A minibinder against a Bacillaceae competence protein

The binder covered a surface made up mainly of a helix near the target's C-terminus, a short strand, and the helical turn leading into that strand. The target was a competence protein from Bacillaceae, possibly a single domain of it, and the binder was 63 residues long.

Target sequence: MKEILSSYQVNNHTLALLPAKHTDYYTIVYEQDRTLYITQTPLEIIKFSCLYYFSSYEGRREAVVHEFGYKRKVPISIDPKQNLFTFPTYSPENYNCAWIFYHHIRNIKTATTNPMRKSIITFINEKEVEVDVSTFVLEKQMSRTAICVRRFGKMIG

Starting binder: MSKLKVIIQKMGDLAMITHMRYENGEITPVKNPILRPLKEAKKEAKEIAKAMGFKEVEIRVVD

Folding the sequences together gives this model.
């Protein structure tokens, strides 16, 4: 029996938020040690989590746009202090949009079922997730997010 | 695997290694990249490739 929750707050164990095409829940959440099913959409979870960490999603998005000029699929620094950085795979309003948590990614490769359109993300706990975007898209999103980590994250040296 | 591609992102006068690409098409991120002079980032890329056992390193610098 699946445990279904009405809301979710992203945290240091969150690997990915995947959109679900299901009548009872709209997001599958992968954490390091468990899988959760949430009635909020992925974007609703992101917005809810941003407020918990003391600033709106819109404000965080605007800061990234201001600094780097990204206009679509903007990475979000939910809590830089905890390395809680995430990026969307599509425009956040797209029903296929997933949210990937940068610091838990181990590697990315093409999906053999559709190498031009789909990718496999392996997380540090060995969990694999298929997403409906190419490795080219993911590589770009990872690079953008790395820049955000250096700009908004902890200063080193 | 005989070759490692290392991607270095410039940020102003400094640079950082953001990710690596392998011959099989896999990509691995550097989770907490460190900003340093470009010359130092290139040296680090070569050291990483050697430490991992690759015969060659290709360094790509991105503005």
């Amino acid at each position: 029996m699946k445990e279904i929750l009405s809301s979710y707050q992203v945290n240091n164990h969150t690997l990915a938020l995947l959109p679900a095409k299901h009548t009872d829940y709209y997001t599958i959440v992968y954490e390091q040690d468990r899988t959760l099913y949430i009635t909020q959409t992925p974007l609703e979870i992101i917005k809810f989590s941003c407020l918990y960490y003391f600033s709106s999603y819109e404000g965080r998005r605007e800061a990234v746009v201001h600094e780097f000029g990204y206009k679509r699929k903007v990475p979000i620094s939910i809590d830089p202090k905890q390395n809680l950085f995430t990026f969307p795979t599509y425009s956040p309003e797209n029903y296929n949009c997933a949210w990937i948590f940068y610091h838990h990614i181990r590697n990315i490769k093409t999906a053999t079922t559709n190498p031009m359109r789909k990718s496999i993300i392996t997380f540090i706990n060995e969990k694999e997730v298929e997403v409906d975007v190419s490795t080219f898209v993911l590589e770009k999103q990872m690079s953008r997010t790395a820049i955000c980590v250096r700009r908004f994250g902890k200063m080193i040296g | 695997m005989s070759k490692l591609k290392v991607i270095i992102q410039k940020m102003g006068d400094l640079a950082m290694i953001t990710h690596m690409r392998y011959e099989n098409g896999e990509i691995t991120p550097v989770k907490n990249p460190i900003l340093r002079p470009l010359k130092e980032a290139k040296k680090e890329a070569k050291e990483i490739a050697k430490a991992m056992g690759f015969k060659e390193v290709e360094i790509r610098v991105v503005d």

All structures and outcomes here were computed, and none was measured experimentally. Each mutant was built on and compared with the template, the best design up to that point. Substitutions always refer to the binder.

Mutant 1. L35P sharply decreased predicted affinity. L35, in a binder loop, had rested against target R150, and with proline the complex could not be modelled reliably. Proline restricts the backbone and lacks an amide hydrogen, so it may have distorted the loop as well as removing the leucine's contact.

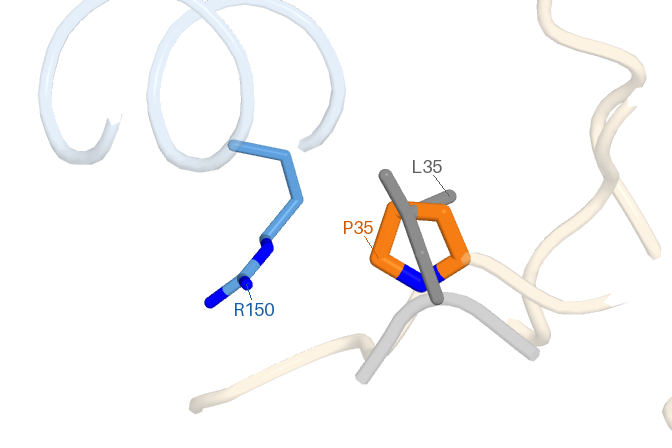
L35P beside target R150, with the old side chain in gray, the new one in orange and target residues in blue. Dashes in these pictures mark polar contacts in a single prediction; the discussion ignores those that don't recur across predictions.

Mutant 2. M16L+E26S left predicted affinity about the same. On the binder's second strand, M16 had touched target I147 and R150, whereas leucine reached only R150. On the third strand, serine grazed target N107, I108 and K109, as glutamate had. The starting design remained the template.

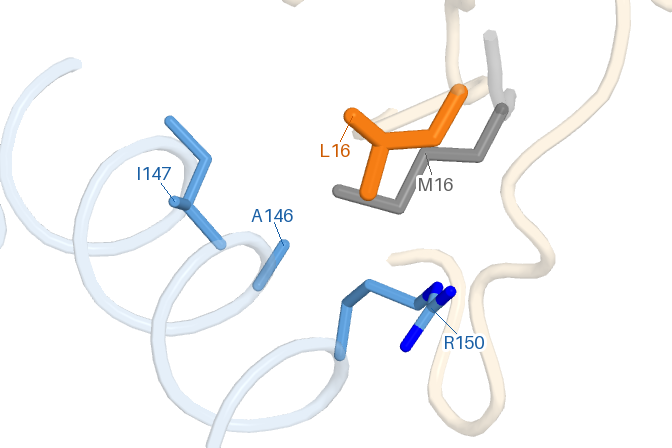
M16L with target A146, I147 and R150.

Mutant 3. H19N produced a large increase in predicted affinity. On the second strand, histidine had leaned on target E139 and hydrogen-bonded to it. Asparagine bonded to the backbone of E139 and to target S143, while packing against E139 and M142. Binder T18 also gained a hydrogen bond to S143, although the binder's loop lost bonds to target H103. The compact amide, both a donor and an acceptor, probably seated the strand better against the helix. This mutant became the template.

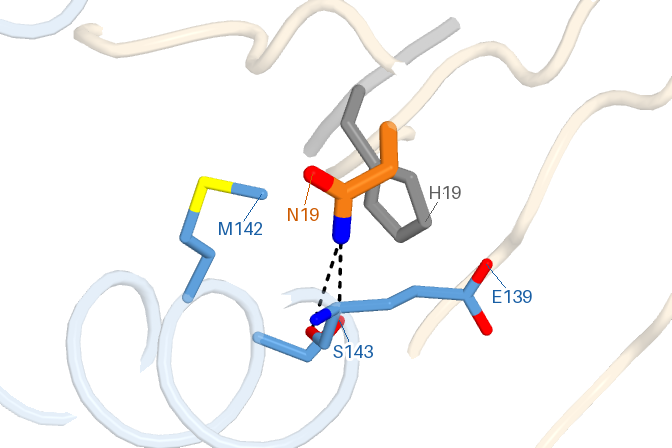
H19N with target E139, M142 and S143.

Mutant 4. With R21Q, predicted affinity decreased steeply. Farther along the same strand, R21 had formed a salt bridge with target E139, hydrogen-bonded to T135 and lain against F136. Glutamine, shorter and neutral, made no lasting contact with the target, suggesting that this site needed arginine's reach and charge.

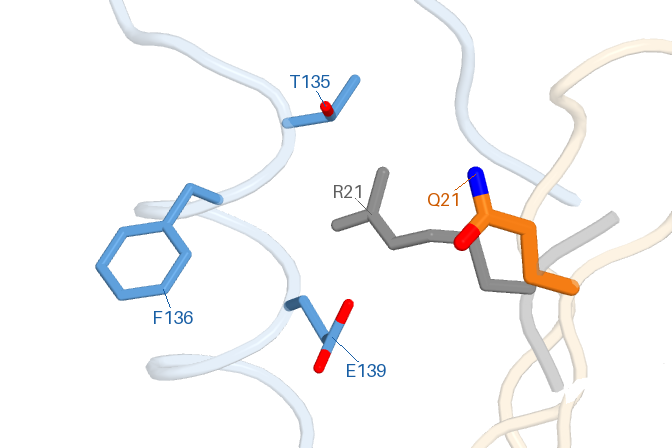
R21Q with target T135, F136 and E139.

Mutant 5. M11D+P33S increased predicted affinity. On the first strand, M11 had packed against target F68, I147, R150 and R151. Aspartate kept only I147 and R151 but added a salt bridge to the latter. In the loop, P33 had only brushed target A146 and R150, whereas S33 hydrogen-bonded to R150 through its backbone. Charge pairing and a freer loop were both plausible contributors, and neither substitution was tested alone. Both joined H19N in the template.

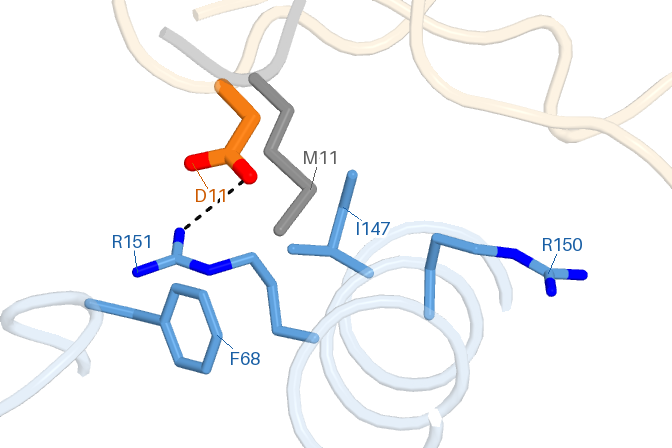
M11D with target F68, I147, R150 and R151.

Mutant 6. T28S+K31F caused a large decrease in predicted affinity. T28, on the third strand, had touched target N107. K31, in the following loop, had lain against target Y102 and H103 and hydrogen-bonded to the backbone of H103 and I105. Phenylalanine's side chain cannot make such bonds, but the mutant's placement was too uncertain to trace the loss to either substitution.

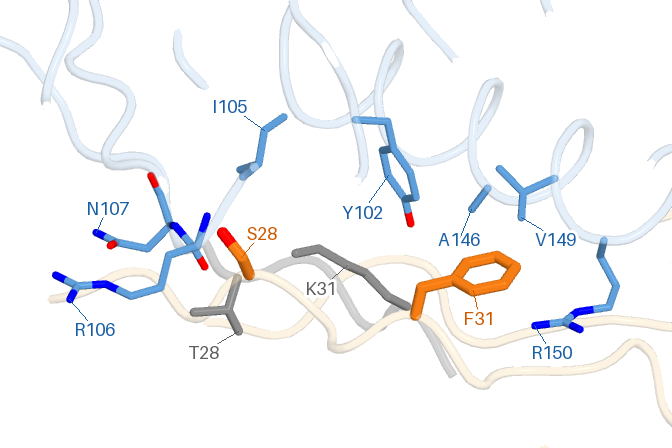
K31F and T28S, laid onto the template's pose, with target Y102, I105, R106, N107, A146, V149 and R150.

Mutant 7. Predicted affinity decreased with T28S+K31P. Serine, lacking threonine's methyl group, only skimmed target R106 and N107. Proline gave up all of lysine's contacts with target Y102, H103 and I105, and its backbone bonded to R150 instead. The loop may have shifted, though the two substitutions could not be judged separately.

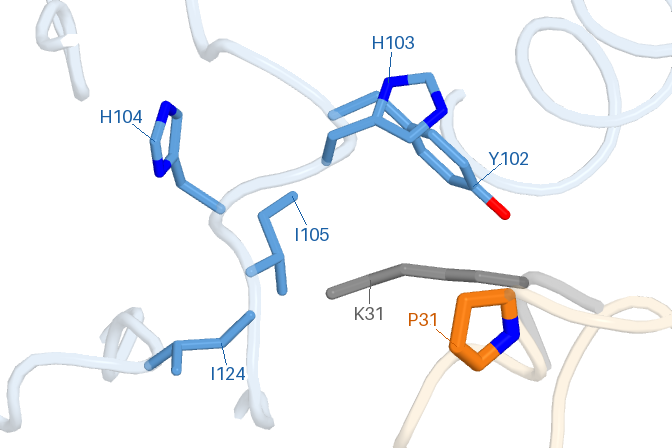
K31P with target Y102, H103, H104, I105 and I124.

Mutant 8. L35K decreased predicted affinity. Lysine still lay against target R150, but the salt bridge from binder D11 to target R151 disappeared, as did the hydrogen bond from binder R21 to target T135. A positive charge near two arginines was probably a poor replacement for leucine's nonpolar surface.

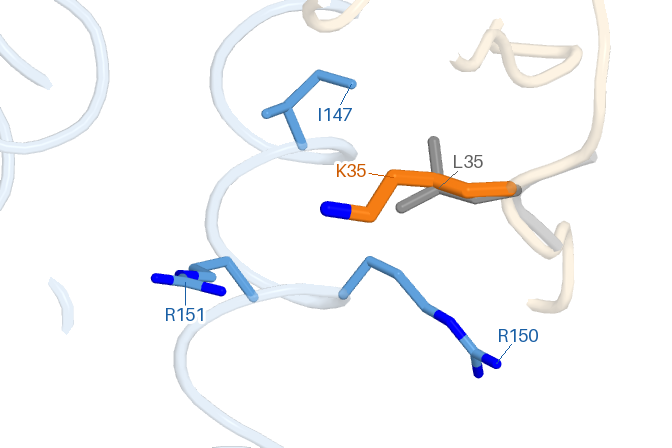
L35K with target I147, R150 and R151.

Mutant 9. K31F+I34E made little difference to predicted affinity. Phenylalanine kept the packing on target Y102 and H103 without lysine's hydrogen bonds. Later in the loop, glutamate formed a salt bridge with target R150, which isoleucine had hardly reached. That gain may have offset a loss at position 31. Either way, K31F did not always bring the drop seen in mutant 6. The template was kept.

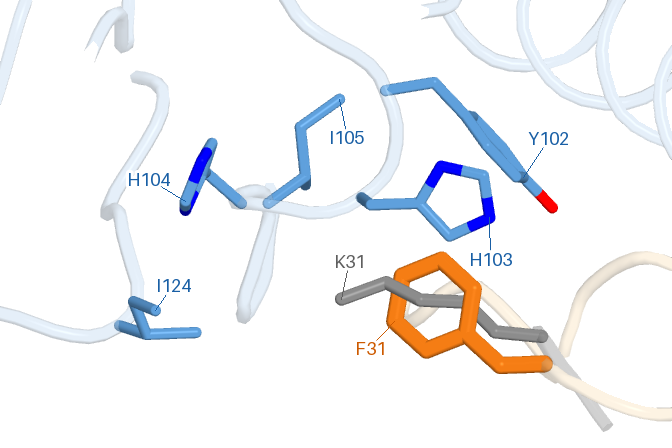
K31F with target Y102, H103, H104, I105 and I124.

Mutant 10. T18N decreased predicted affinity by a wide margin. On the second strand, threonine had hydrogen-bonded to target S143 and fitted against S143 and A146. Asparagine retained only the packing on S143, and binder N19 lost its bond to the backbone of target E139. The amide that suited position 19 apparently fitted badly next door, where threonine offered a hydroxyl and a methyl close to the backbone.

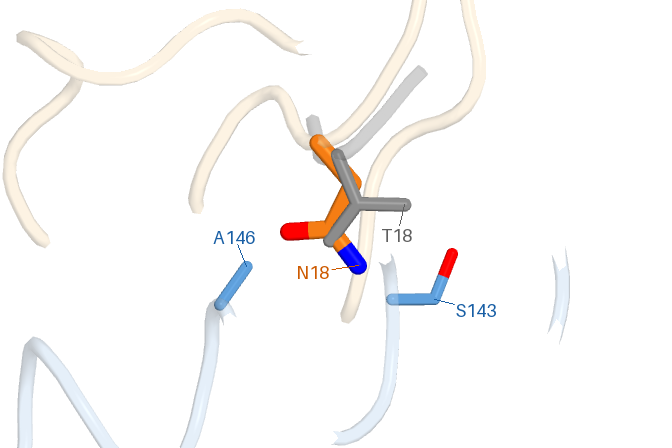
T18N with target S143 and A146.

Mutant 11. Under P29Q+V30M, predicted affinity decreased greatly. P29, on the third strand, had nestled against target Y102, I105 and M142. Glutamine kept those contacts and added a hydrogen bond to the backbone of Y102. In the loop, methionine lost valine's faint contact with Y102. Elsewhere, binder N19 stopped packing on target E139, and binder K31 on Y102. These changes hardly explained so large a drop, and proline's rigidity may have mattered.

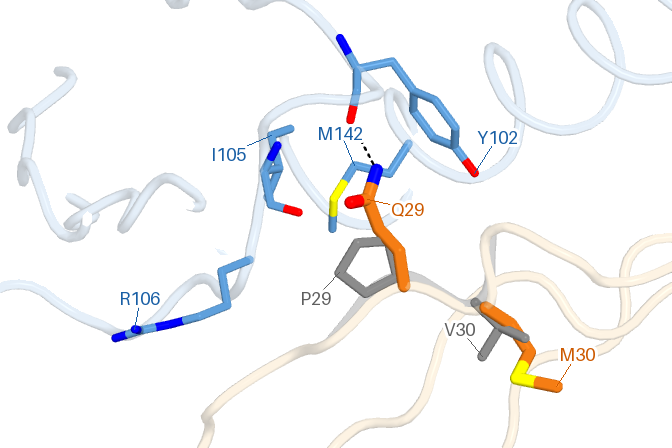
P29Q and V30M with target Y102, I105, R106 and M142.

Mutant 12. E26V+T28S had no clear effect on predicted affinity. Valine still packed on target N107 but lacked the hydrogen bond that E26 made in this template, and serine again loosened the contact at position 28. That bond seemed dispensable, and T28S was unlikely to be the sole cause of the decreases in mutants 6 and 7.

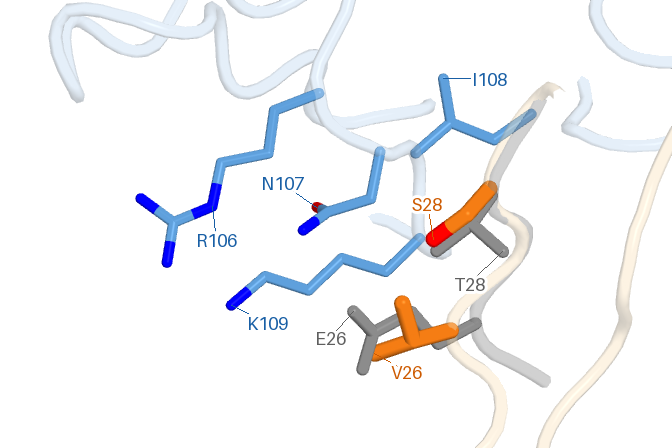
E26V and T28S with target R106, N107, I108 and K109.

Mutant 13. Predicted affinity held steady with I17L. Neither side chain at this second-strand position made sustained contact with the target. Binder R21 lost its contacts with target T135 and F136 at no evident cost, hinting that its salt bridge was the main loss in mutant 4.

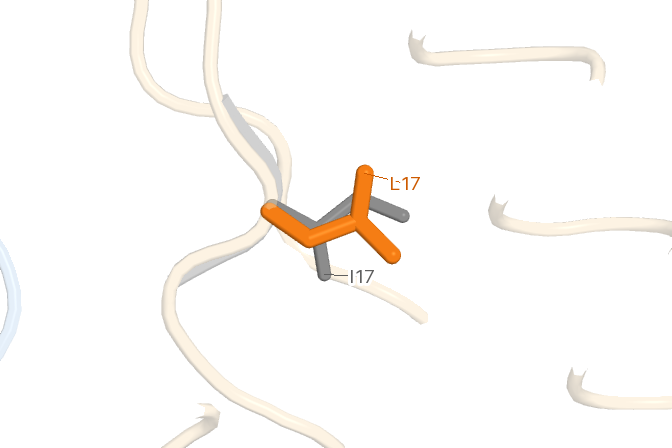
I17L, with no target residue close enough to be drawn.

Mutant 14. R60E left predicted affinity essentially unchanged. R60, on the fourth strand, had formed a salt bridge with target E139, and glutamate made no stable contact. Binder R21 still paired with E139, which may have made a second arginine redundant.

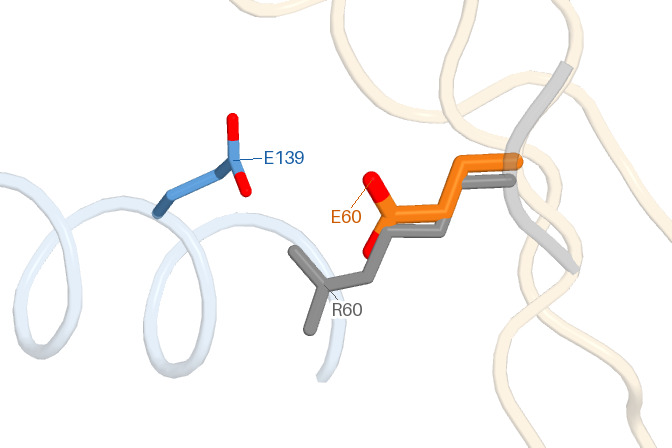
R60E with target E139.

Mutant 15. For Q9M+D11E, predicted affinity stayed close to the template's. On the first strand, Q9 had touched only target I147, whereas methionine also reached Y70, S143 and R144. Glutamate at position 11 packed on target F68 and I147 but lost aspartate's salt bridge to R151. The extra packing may have balanced the lost charge pair.

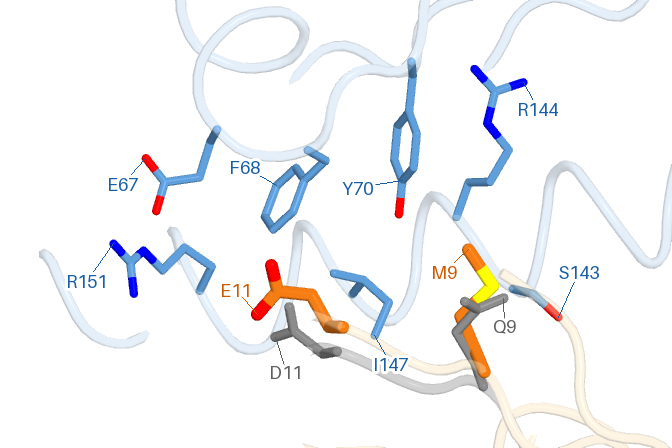
Q9M and D11E with target E67, F68, Y70, S143, R144, I147 and R151.

Mutant 16. K31R+L35S brought a decrease in predicted affinity. Arginine behaved much like lysine, packing on target Y102 and H103 and bonding to the backbone of Y102 and I105. Serine scarcely reached target R150, where leucine had packed. Given mutants 1 and 8, losing leucine was the likelier cause.

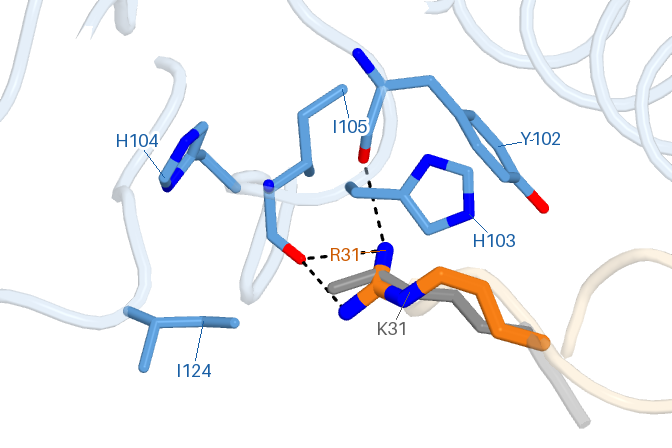
K31R with target Y102, H103, H104, I105 and I124.

Mutant 17. E26T+K31R neither increased nor decreased predicted affinity appreciably. Threonine lost the hydrogen bond to target N107 but packed against N107 and K109. R31 repeated its contacts from mutant 16 and added a bond from its own backbone to target R150. Its apparent tolerance here strengthened the case against L35S.

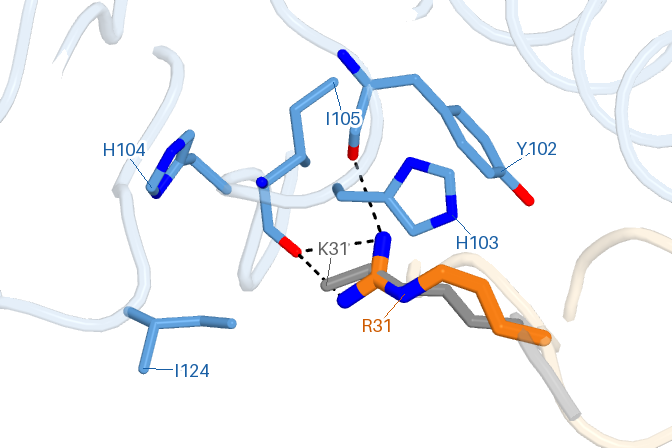
K31R with target Y102, H103, H104, I105 and I124.

The best design overall was mutant 5, carrying M11D+H19N+P33S. Its interface was modelled with confidence, and its predicted affinity was far above that of the starting binder.

Final binder: MSKLKVIIQKDGDLAMITNMRYENGEITPVKNSILRPLKEAKKEAKEIAKAMGFKEVEIRVVD

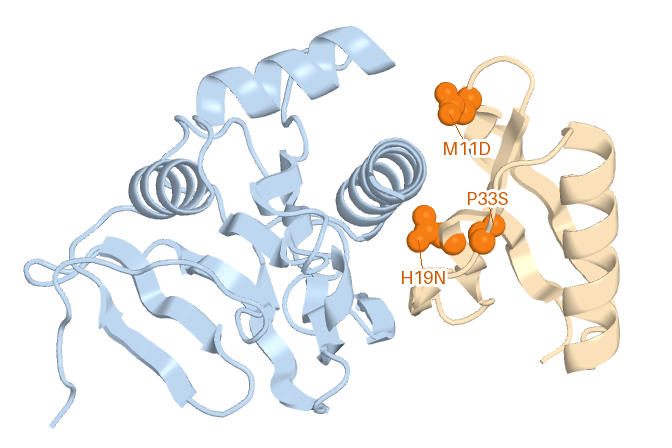
The final complex, with the target in pale blue, the binder in pale orange and the side chains that differ from the start as orange spheres.

The predictions favored a binder whose second strand fitted closely against the target helix. That meant threonine at position 18 against target S143 and A146, a compact amide at 19 bonding to E139 and S143, and arginine at 21 pairing with E139. Toward the helix's basic end, they favored leucine at 35 against target R150, and D11 together with S33, contacting R151 and R150 respectively.

On the other side of the interface, binder I27 paired its backbone with target I108, though it was never varied. P29 sat against target Y102, I105 and M142 and seemed worth keeping along with V30. Lysine or arginine at 31 reached the target backbone around H103. Binder positions 16, 17, 26 and 60 appeared tolerant of the replacements tried.

The predictions argued against asparagine at 18, glutamine at 21, and proline, lysine or probably serine at 35. They also disfavored P29Q+V30M, and T28S combined with phenylalanine or proline at 31.